# Mutating a nanobody against a Gordonia terrae acyl-CoA synthetase

How does a small binder hold a surface that is both greasy and charged? This site, on an AMP-forming acyl-CoA synthetase/AMP-acid ligase II from Gordonia terrae, mixes valine-rich strands, glycine-rich loops and a helix bearing arginines and a tryptophan. A partner has to cover the nonpolar parts without stripping water from charges it cannot pair.

Our binder is a 112-residue nanobody, and each variant is built on the incumbent, the best design so far. Every structure and every effect on binding here comes from a model's prediction, not from a measurement. Numbering runs sequentially along each chain rather than following an antibody scheme.

Target sequence: MKDMIISGGENIYPREIEDVLFGMDGIADAAVVGVPSDKWGVSPVAVVVASPDSVITGDDVLAHCRAHLARFKAPVDVLFVDVLPRNAVGKVLKRELRAPFWDGRARSVN

Starting nanobody: EVQLVESGGGLVQAGGSLRLSCVASGIDIEDDLLAWYRQPPGNERDWVATIAGEETKYADSVKGRFTVSRDNAKNTLYLQMNSLEPEDTATYYCWDLDNNIWGQGTLVTVSS

Predicted complex (target, then binder):
């Protein structure tokens, strides 16, 4: 525990972050993906589907995460999308969500 | 049950090469974000390399010397380490971010 603080992969639990996101009013769906970080290797980004008529912002989501997770576990950014891609059995296709960050079509978030 | 097991570490002279393997069991790593980290003696764990789909990224300190790859048929992540230097001495860990599973590590010691 005492050894870490800002270790890119050591304390990231996408499921833990996702569970916190699902506890927030205004979120209809959520997934956490890893994106490139020059400093940490990988950083977590929350990809969120807002509920109809929700007015939540990325800052609202980040504040919620920081209130319920240790500082170094919280996502570094929040992206809003219309729908999460899923396969036939309902699993989120995280490879599709993160691909633009890794192939250079989207900017790294740190 | 569900685990990642690294192997291939050992003692090697500077300038030498090693290939590390990380075999996954209990999970399929084909679509996962996978990474290698290393912990030099007495230091914090540092990022080495990441593979996401077909894309790879490397820490500046290993760029051009190390290559990360994946063999989905064998459910195995590899790290090819060439031109090893004493500062590469560390315990090397593989990590599957999507399942948040770390291996137990394999020690690489680079002498002289």
């Amino acid at each position: 525990m005492k050894d870490m603080i800002i270790s890119g992969g050591e304390n990231i639990y996408p499921r833990e972050i996702e569970d916190v996101l699902f506890g927030m009013d205004g979120i209809a769906d959520a997934a956490v993906v890893g994106v490139p970080s020059d400093k940490w290797g990988v950083s977590p980004v929350a990809v969120v589907v807002a509920s109809p008529d929700s007015v939540i912002t990325g800052d609202d989501v980040l504040a919620h995460c920081r209130a319920h997770l240790a500082r170094f576990k919280a996502p570094v950014d929040v992206l809003f999308v219309d729908v999460l891609p899923r396969n036939a059995v309902g699993k989120v296709l995280k490879r599709e969500l993160r691909a633009p960050f890794w192939d250079g079509r989207a900017r790294s978030v740190n | 049950e569900v685990q990642l097991v690294e192997s291939g570490g050992g003692l090697v002279q500077a300038g030498g090469s090693l290939r590390l393997s990380c075999v996954a069991s209990g999970i399929d790593i084909e679509d996962d974000l996978l990474a290698w980290y290393r912990q030099p003696p007495g230091n914090e764990r540092d990022w080495v390399a990441t593979i996401a789909g077909e894309e790879t990224k490397y820490a500046d300190s290993v760029k051009g010397r190390f290559t990360v790859s994946r063999d989905n048929a064998k459910n195995t992540l590899y790290l090819q380490m060439n031109s090893l230097e004493p500062e590469d001495t560390a315990t090397y860990y593989c990590w599957d971010l999507d399942n948040n599973i770390w291996g137990q590590g394999t020690l690489v010691t680079v002498s002289s």

1. Binder Leu33 in CDR1 goes to Tyr, and Gly53 in CDR2 to Asp. The leucine rests against the target's Gly34, Val42, Arg98 and Trp102, while the glycine grazes its Arg95. By the model's reckoning, this variant is a far weaker binder than the starting design. No reliable pose emerges. Tyrosine may be too large for the leucine's niche, though the aspartate could also be responsible.

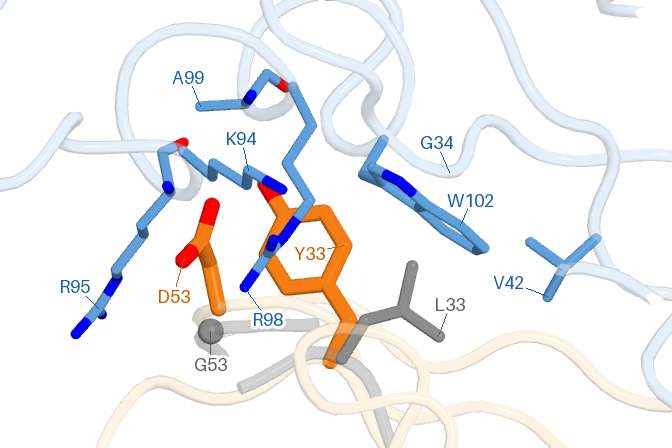
Leu33 to Tyr and Gly53 to Asp, overlaid on the earlier pose near target Val42, Arg95 and Trp102, with old side chains gray, new ones orange and target residues blue. Only one of the repeated predictions is pictured each time, with dashes for its possible hydrogen bonds; the text follows the consensus of the predictions, so the two can differ.

2. Lys57 in CDR2 and Asn100 in CDR3 both become Gln. The lysine lies against the target's Pro36 and Trp102, the asparagine against its Tyr13. Predicted binding worsens sharply. The model cannot place the nanobody with confidence, so there are no contacts to tell us which glutamine is at fault.

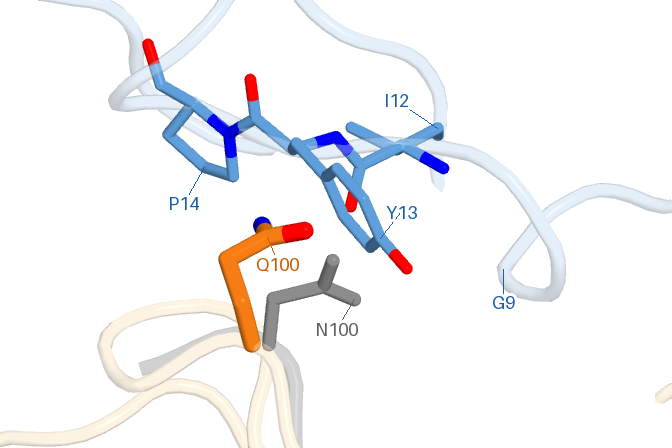
Asn100 to Gln, overlaid on the earlier pose beside target Tyr13 and Pro14.

3. Asp32 in CDR1, which brushes the target's Arg98, goes to Ala, as does Asn100, the neighbor of target Tyr13. The computed verdict is an improvement, and this becomes the incumbent. Ala32 hydrogen-bonds to Arg98 through its backbone and Ala100 still meets Tyr13, although binder Leu97 loses touch with target Gly34 and Val42. Smaller side chains may let the loops settle closer, but the two mutations share the credit.

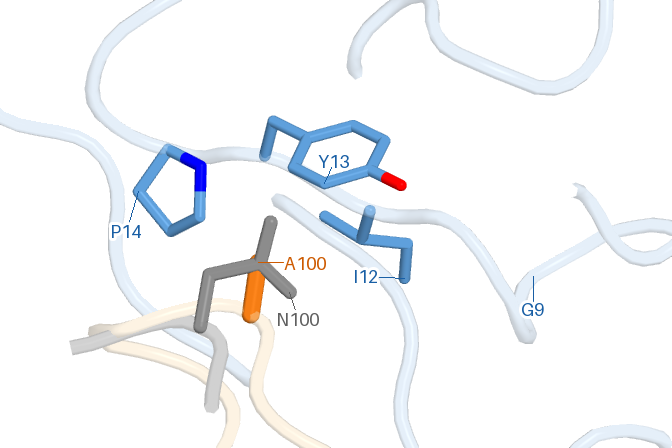
Asn100 to Ala beside target Ile12, Tyr13 and Pro14.

4. In CDR2, Ala52 goes to Ser and Lys57 to Asp. Both old residues touch the target's Trp102, and the lysine also meets its Pro36. The variant's predicted binding outperforms the incumbent's, and both mutations are kept. Ser52 stays on Trp102 and adds a hydrogen bond to target Arg98. Asp57 forms a salt bridge with target Arg105, despite sitting near the like charge of target Asp38. Either new arginine pairing could explain the gain.

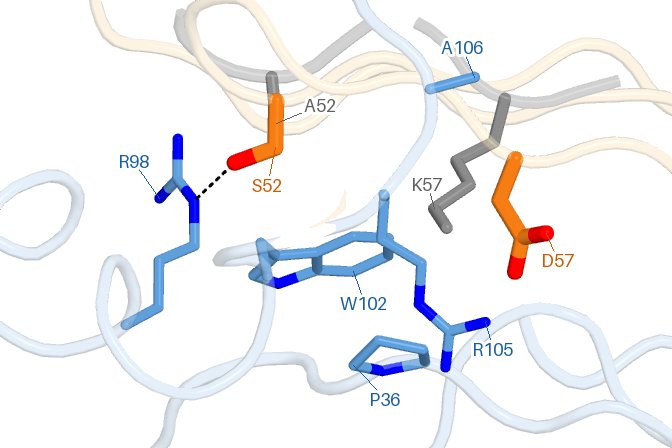
Lys57 to Asp and Ala52 to Ser with target Arg98, Trp102 and Arg105.

5. Glu54 in CDR2, whose backbone hydrogen-bonds to that of target Ser108, is shortened to Asp. The model rates this variant about as good a binder as the incumbent, which stays. Asp54 only skims the target's Arg95 and Ala106, and binder Glu55 takes over from Thr56 in bonding to the Ala106 backbone. These peripheral contacts seem interchangeable.

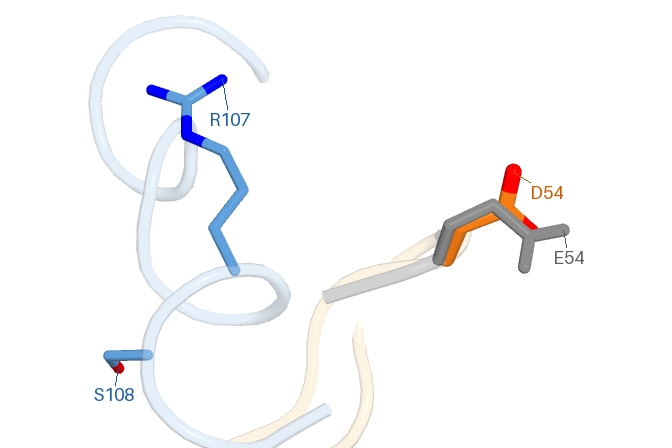
Glu54 to Asp near target Arg107 and Ser108.

6. In CDR1, Asp31 goes to Gln and Ala32 to Val. Both bond to the target's Arg98 through their backbones, and the aspartate also makes a salt bridge with its Arg95. Modelled binding worsens. The backbone bonds survive, but Gln31 cannot make the salt bridge, which passes to binder Glu30. Several contacts with target Gly9 also vanish. The missing charge or the bulkier valine may unsettle the fit.

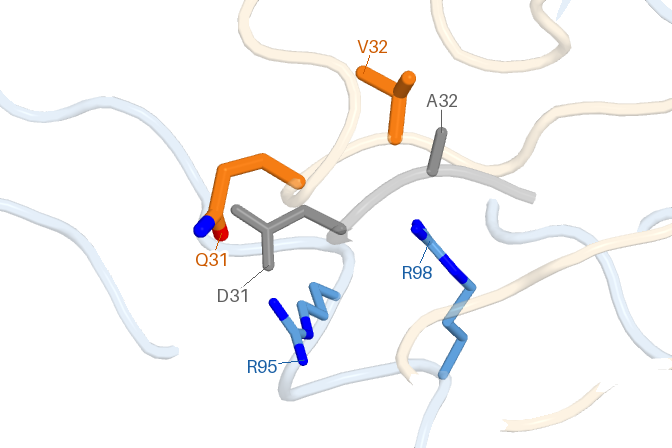
Asp31 to Gln and Ala32 to Val beside target Arg95 and Arg98.

7. Leu97 in CDR3, in contact with the target's Ile12 and Pro14, becomes Phe. The prediction is an improvement, giving a new incumbent. The ring keeps those partners and reaches the target's Val32, Val33, Gly34, Val42 and Pro44. It appears to fill a nonpolar hollow that leucine only partly occupies, which evidently outweighs the loss of some CDR2 contacts with target Ala106 and Ser108.

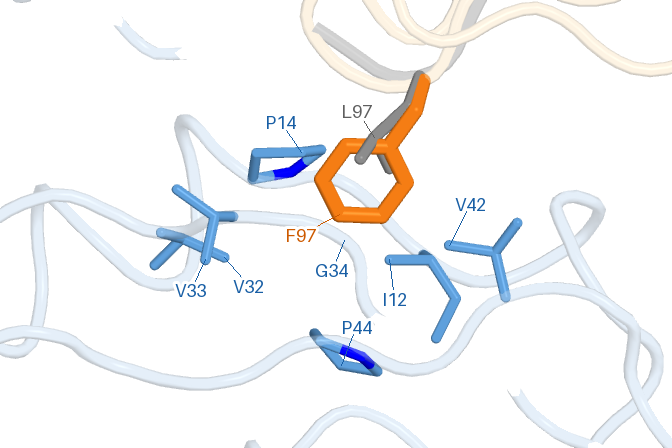
Leu97 to Phe among target Ile12, Pro14, Val32, Val42 and Pro44.

8. In CDR2, Ser52 goes to Phe and Tyr58 to Leu. The serine bonds to the target's Arg98 and touches its Trp102, whereas the tyrosine has no lasting partner. Binding is expected to fall short of the incumbent's. Phe52 lies along target Arg95, Arg98, Ala99 and Trp102, but Arg98 loses its hydrogen bonds to binder positions 52 and 32. Leu58 makes no stable contact, so the ring is the likelier cause.

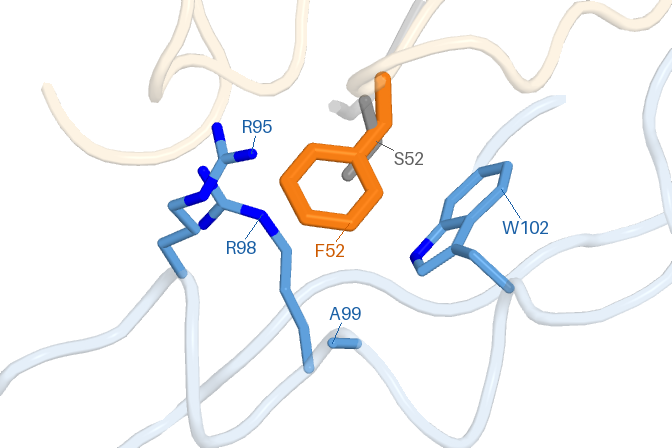
Ser52 to Phe against target Arg95, Arg98, Ala99 and Trp102.

9. Binder Tyr58, with no regular hold on the target, goes to Asp on its own. By the model's estimate, the variant binds about as well as the incumbent, and it is not adopted. Asp58 finds no partner either, which probably explains why so different a side chain matters so little.

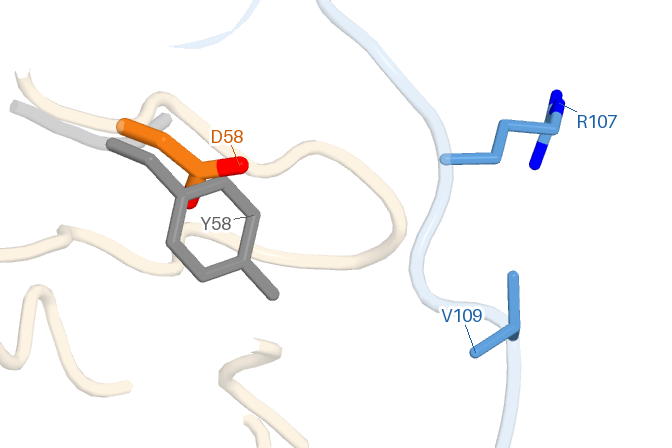
Tyr58 to Asp with target Arg107 and Val109.

10. In CDR3, Trp95 goes to Asp and Ala100 to Ile. The tryptophan covers the target's Gly9 and Val42, and the alanine meets its Tyr13. Predicted binding drops steeply. Ile100 still reaches Tyr13, but Asp95 holds nothing, the nanobody shifts, and binder Asp98 trades its salt bridge from target Arg98 to Lys94. Replacing a broad ring with a small charge plausibly removes a support, though isoleucine may contribute.

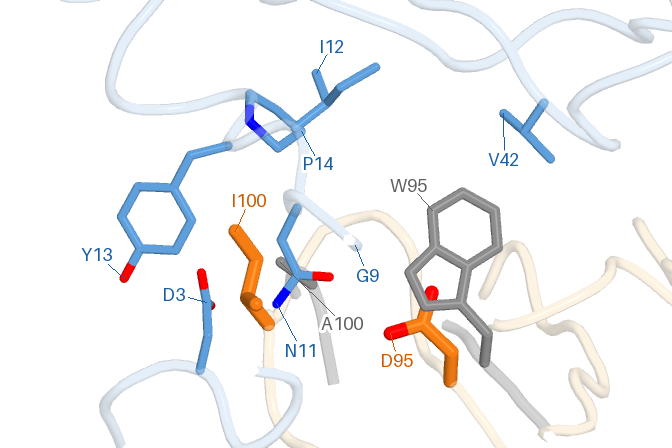
Trp95 to Asp and Ala100 to Ile near target Gly9, Tyr13 and Val42.

11. Binder Asp31, the salt-bridge partner of target Arg95, goes to Asn, and Phe97, seated in the nonpolar hollow, goes to His. The computed result is a major setback, with no dependable pose. One mutation removes a paired charge and the other offers a polar ring to valines and prolines. Either could be costly.

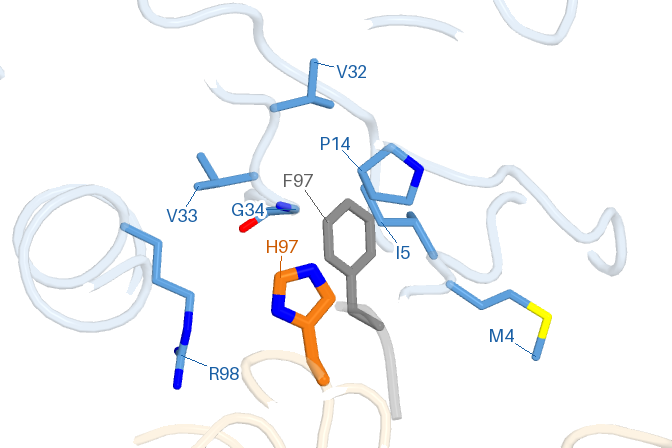
Phe97 to His with target Pro14, Val32, Val33 and Gly34.

12. Leu33 goes to Tyr, this time with Thr56 to Leu in CDR2. The leucine at 33 nestles among the target's Gly34, Val42, Arg98 and Trp102, and the threonine just reaches its Arg105. The variant's modelled binding falls far below the incumbent's, and its placement is uncertain. Tyr33 has now fared badly alongside different mutations, which strengthens the suspicion of crowding.

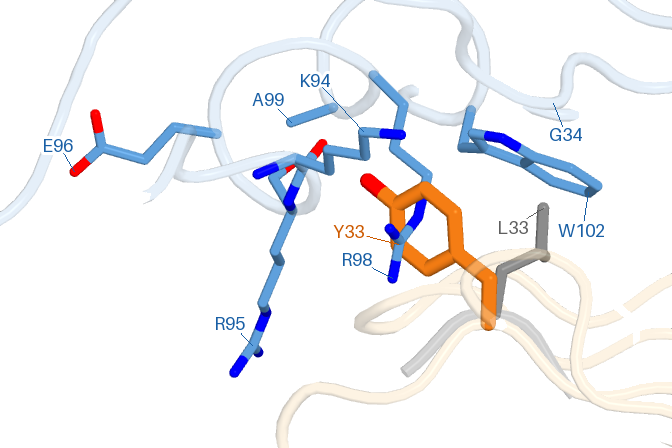
Leu33 to Tyr, overlaid on the earlier pose near target Gly34, Arg98 and Trp102.

13. Binder Tyr58, still without a steady target contact, becomes Gln. The model judges this variant on a par with the incumbent, which remains in place. Gln58 is equally unengaged, and a new contact between framework Glu44 and target Ile5 brings no evident benefit. Position 58 looks tolerant.

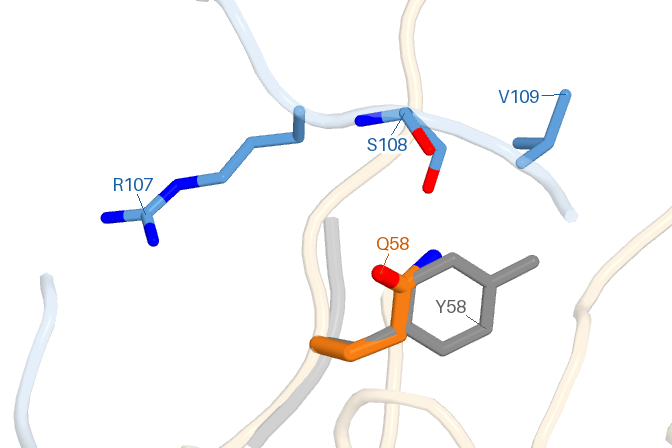
Tyr58 to Gln with target Arg107, Ser108 and Val109.

14. Binder Ala100, resting on the target's Tyr13, goes to Glu. Expected binding worsens greatly. Yet Glu100 keeps Tyr13, adds target Pro14 and hydrogen-bonds to the backbone of target Arg15, so the contacts alone do not explain the loss. Partly burying a carboxylate may cost more than that bond repays.

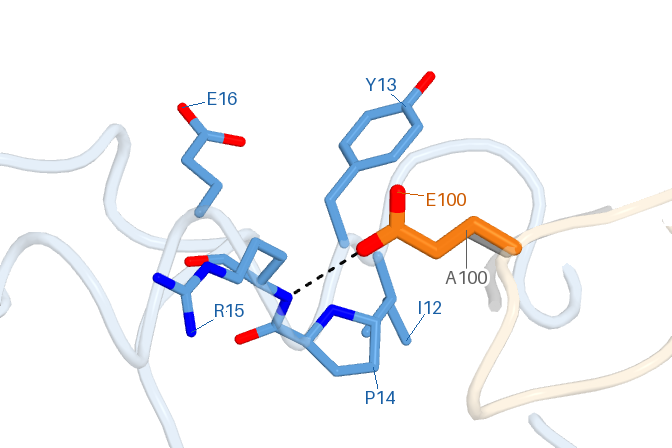
Ala100 to Glu beside target Tyr13, Pro14, Arg15 and Glu16.

15. Binder Ser52 goes to His and Thr56 to Gln. The serine engages the target's Arg98 and Trp102, while the threonine is in glancing contact with its Arg105. The prediction amounts to a large setback. His52 keeps both partners, hydrogen bond included, and Gln56 has no steady contact. As with Phe52, binder Ala32 loses its backbone bond to Arg98, hinting that a ring here disturbs the arginine.

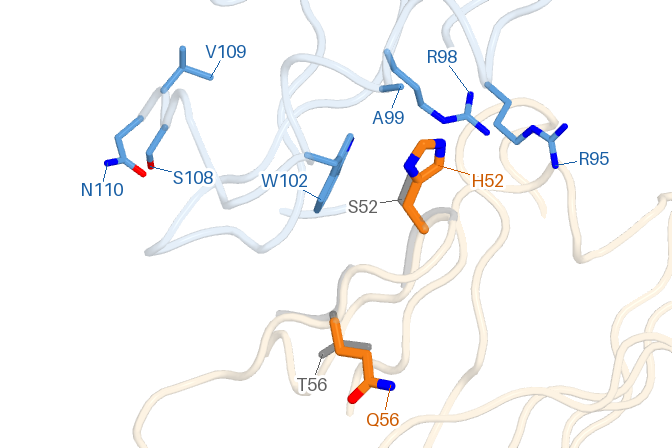
Ser52 to His and Thr56 to Gln with target Arg98, Trp102 and Ser108.

16. Binder Ser52, hydrogen-bonded to target Arg98, goes to Ile, and Phe97, in the hollow around target Val32 and Val42, returns to Leu. Predicted binding trails the incumbent's badly, and no trustworthy pose appears. Leu97 presumably gives back the earlier gain, but previous designs dock with it. That points to the branched, nonpolar Ile52 as an additional problem.

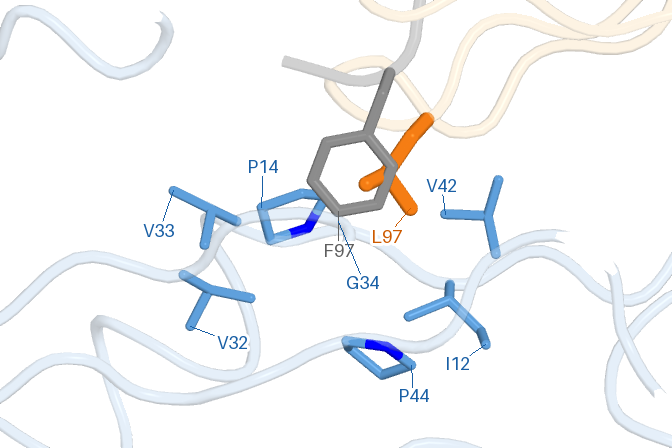
Phe97 to Leu among target Ile12, Pro14, Val32 and Val42.

17. In CDR3, Phe97 goes to Trp and Asp98 to Thr. The phenylalanine fills the target's hollow, and the aspartate makes a salt bridge with target Arg98. By the model's reckoning, this is a much weaker binder than the incumbent. Without a convincing pose, we cannot separate a possibly oversized ring from the missing charge.

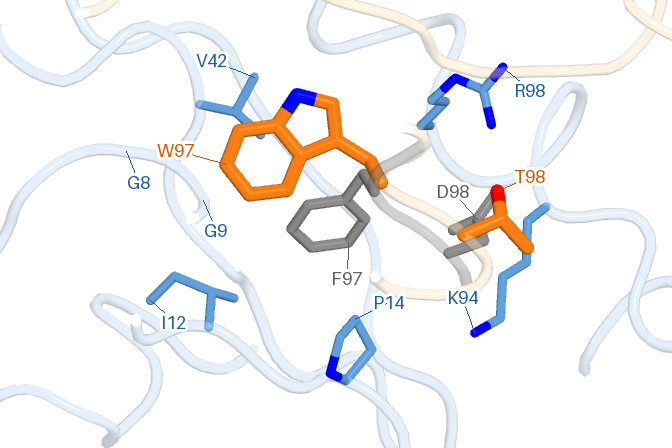
Phe97 to Trp and Asp98 to Thr, overlaid on the earlier pose near target Pro14, Val42 and Arg98.

18. Binder Leu33 goes to Glu and Gly53 to Leu. The old leucine sits between the target's Val42 and Trp102, and the glycine lightly touches its Arg95. Computed binding deteriorates severely, and the model settles on no pose. Despite nearby target Arg98, the niche at 33 may be too nonpolar for a carboxylate. Position 53 might also have no room for a side chain.

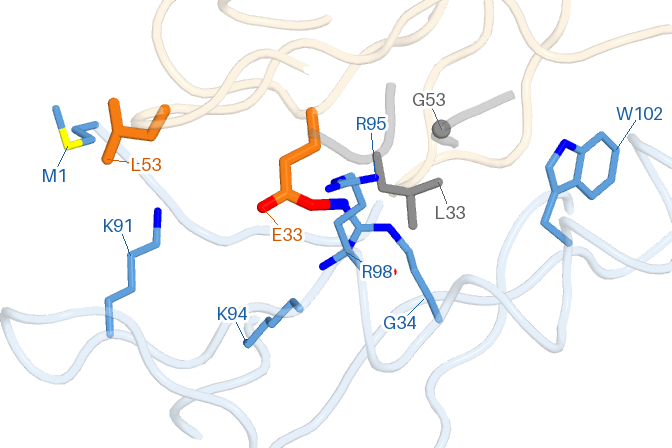
Leu33 to Glu and Gly53 to Leu near target Gly34, Arg95, Arg98 and Trp102.

19. Binder Trp95, lying over the target's Gly9 and Val42, becomes Ile. The predicted outcome is a setback. The nanobody shifts, Ile95 merely brushes target Met4 and Ile5, and binder Phe97 loses target Val32. Since Asp95 also accompanies a shift, the position seems to need tryptophan's broad, flat shape and not just a greasy side chain.

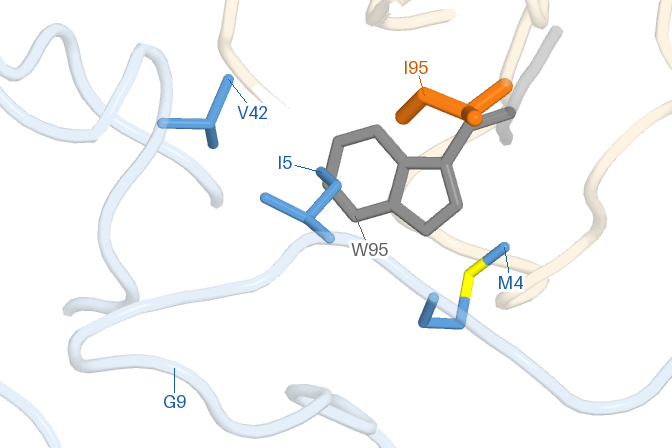
Trp95 to Ile with target Met4, Ile5, Gly9 and Val42.

The best design is therefore variant 7, which carries Asp32 to Ala, Ala52 to Ser, Lys57 to Asp, Leu97 to Phe and Asn100 to Ala. It is predicted to bind far better than the starting nanobody, with a confidently modelled interface.

Final nanobody: EVQLVESGGGLVQAGGSLRLSCVASGIDIEDALLAWYRQPPGNERDWVATISGEETDYADSVKGRFTVSRDNAKNTLYLQMNSLEPEDTATYYCWDFDNAIWGQGTLVTVSS

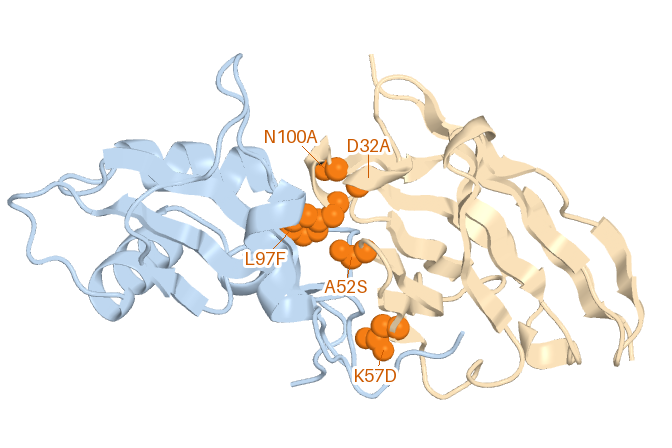
The final complex, with the target pale blue, the binder pale orange and side chains that differ from the start as orange spheres.

What does this target want from a binder? The predictions favor a well-fitted nonpolar center: Phe97 in the hollow by target Pro14, Val32 and Val42, Trp95 over target Gly9 and Val42, and Leu33 between target Val42 and Trp102. The binder's framework adds Tyr37, which bonds to the backbone of target Gly9 and Trp40, and Trp47, which leans on Trp40.

Around that center, they favor acids facing the target's arginines, with binder Asp31 at Arg95, Asp98 at Arg98 and Asp57 at Arg105. Small residues do best at binder positions 32, 52 and 100, with Ser52 also offering Arg98 a hydrogen bond. Much of this rests on paired mutations, so the single-mutation evidence at 95, 97 and 100 is firmest.

Binder positions 54 and 58 tolerate the substitutions tested alone. The predictions argue against charge or extra bulk at 33, large side chains at 52, glutamate at 100, and giving up the tryptophan at 95 or the phenylalanine at 97.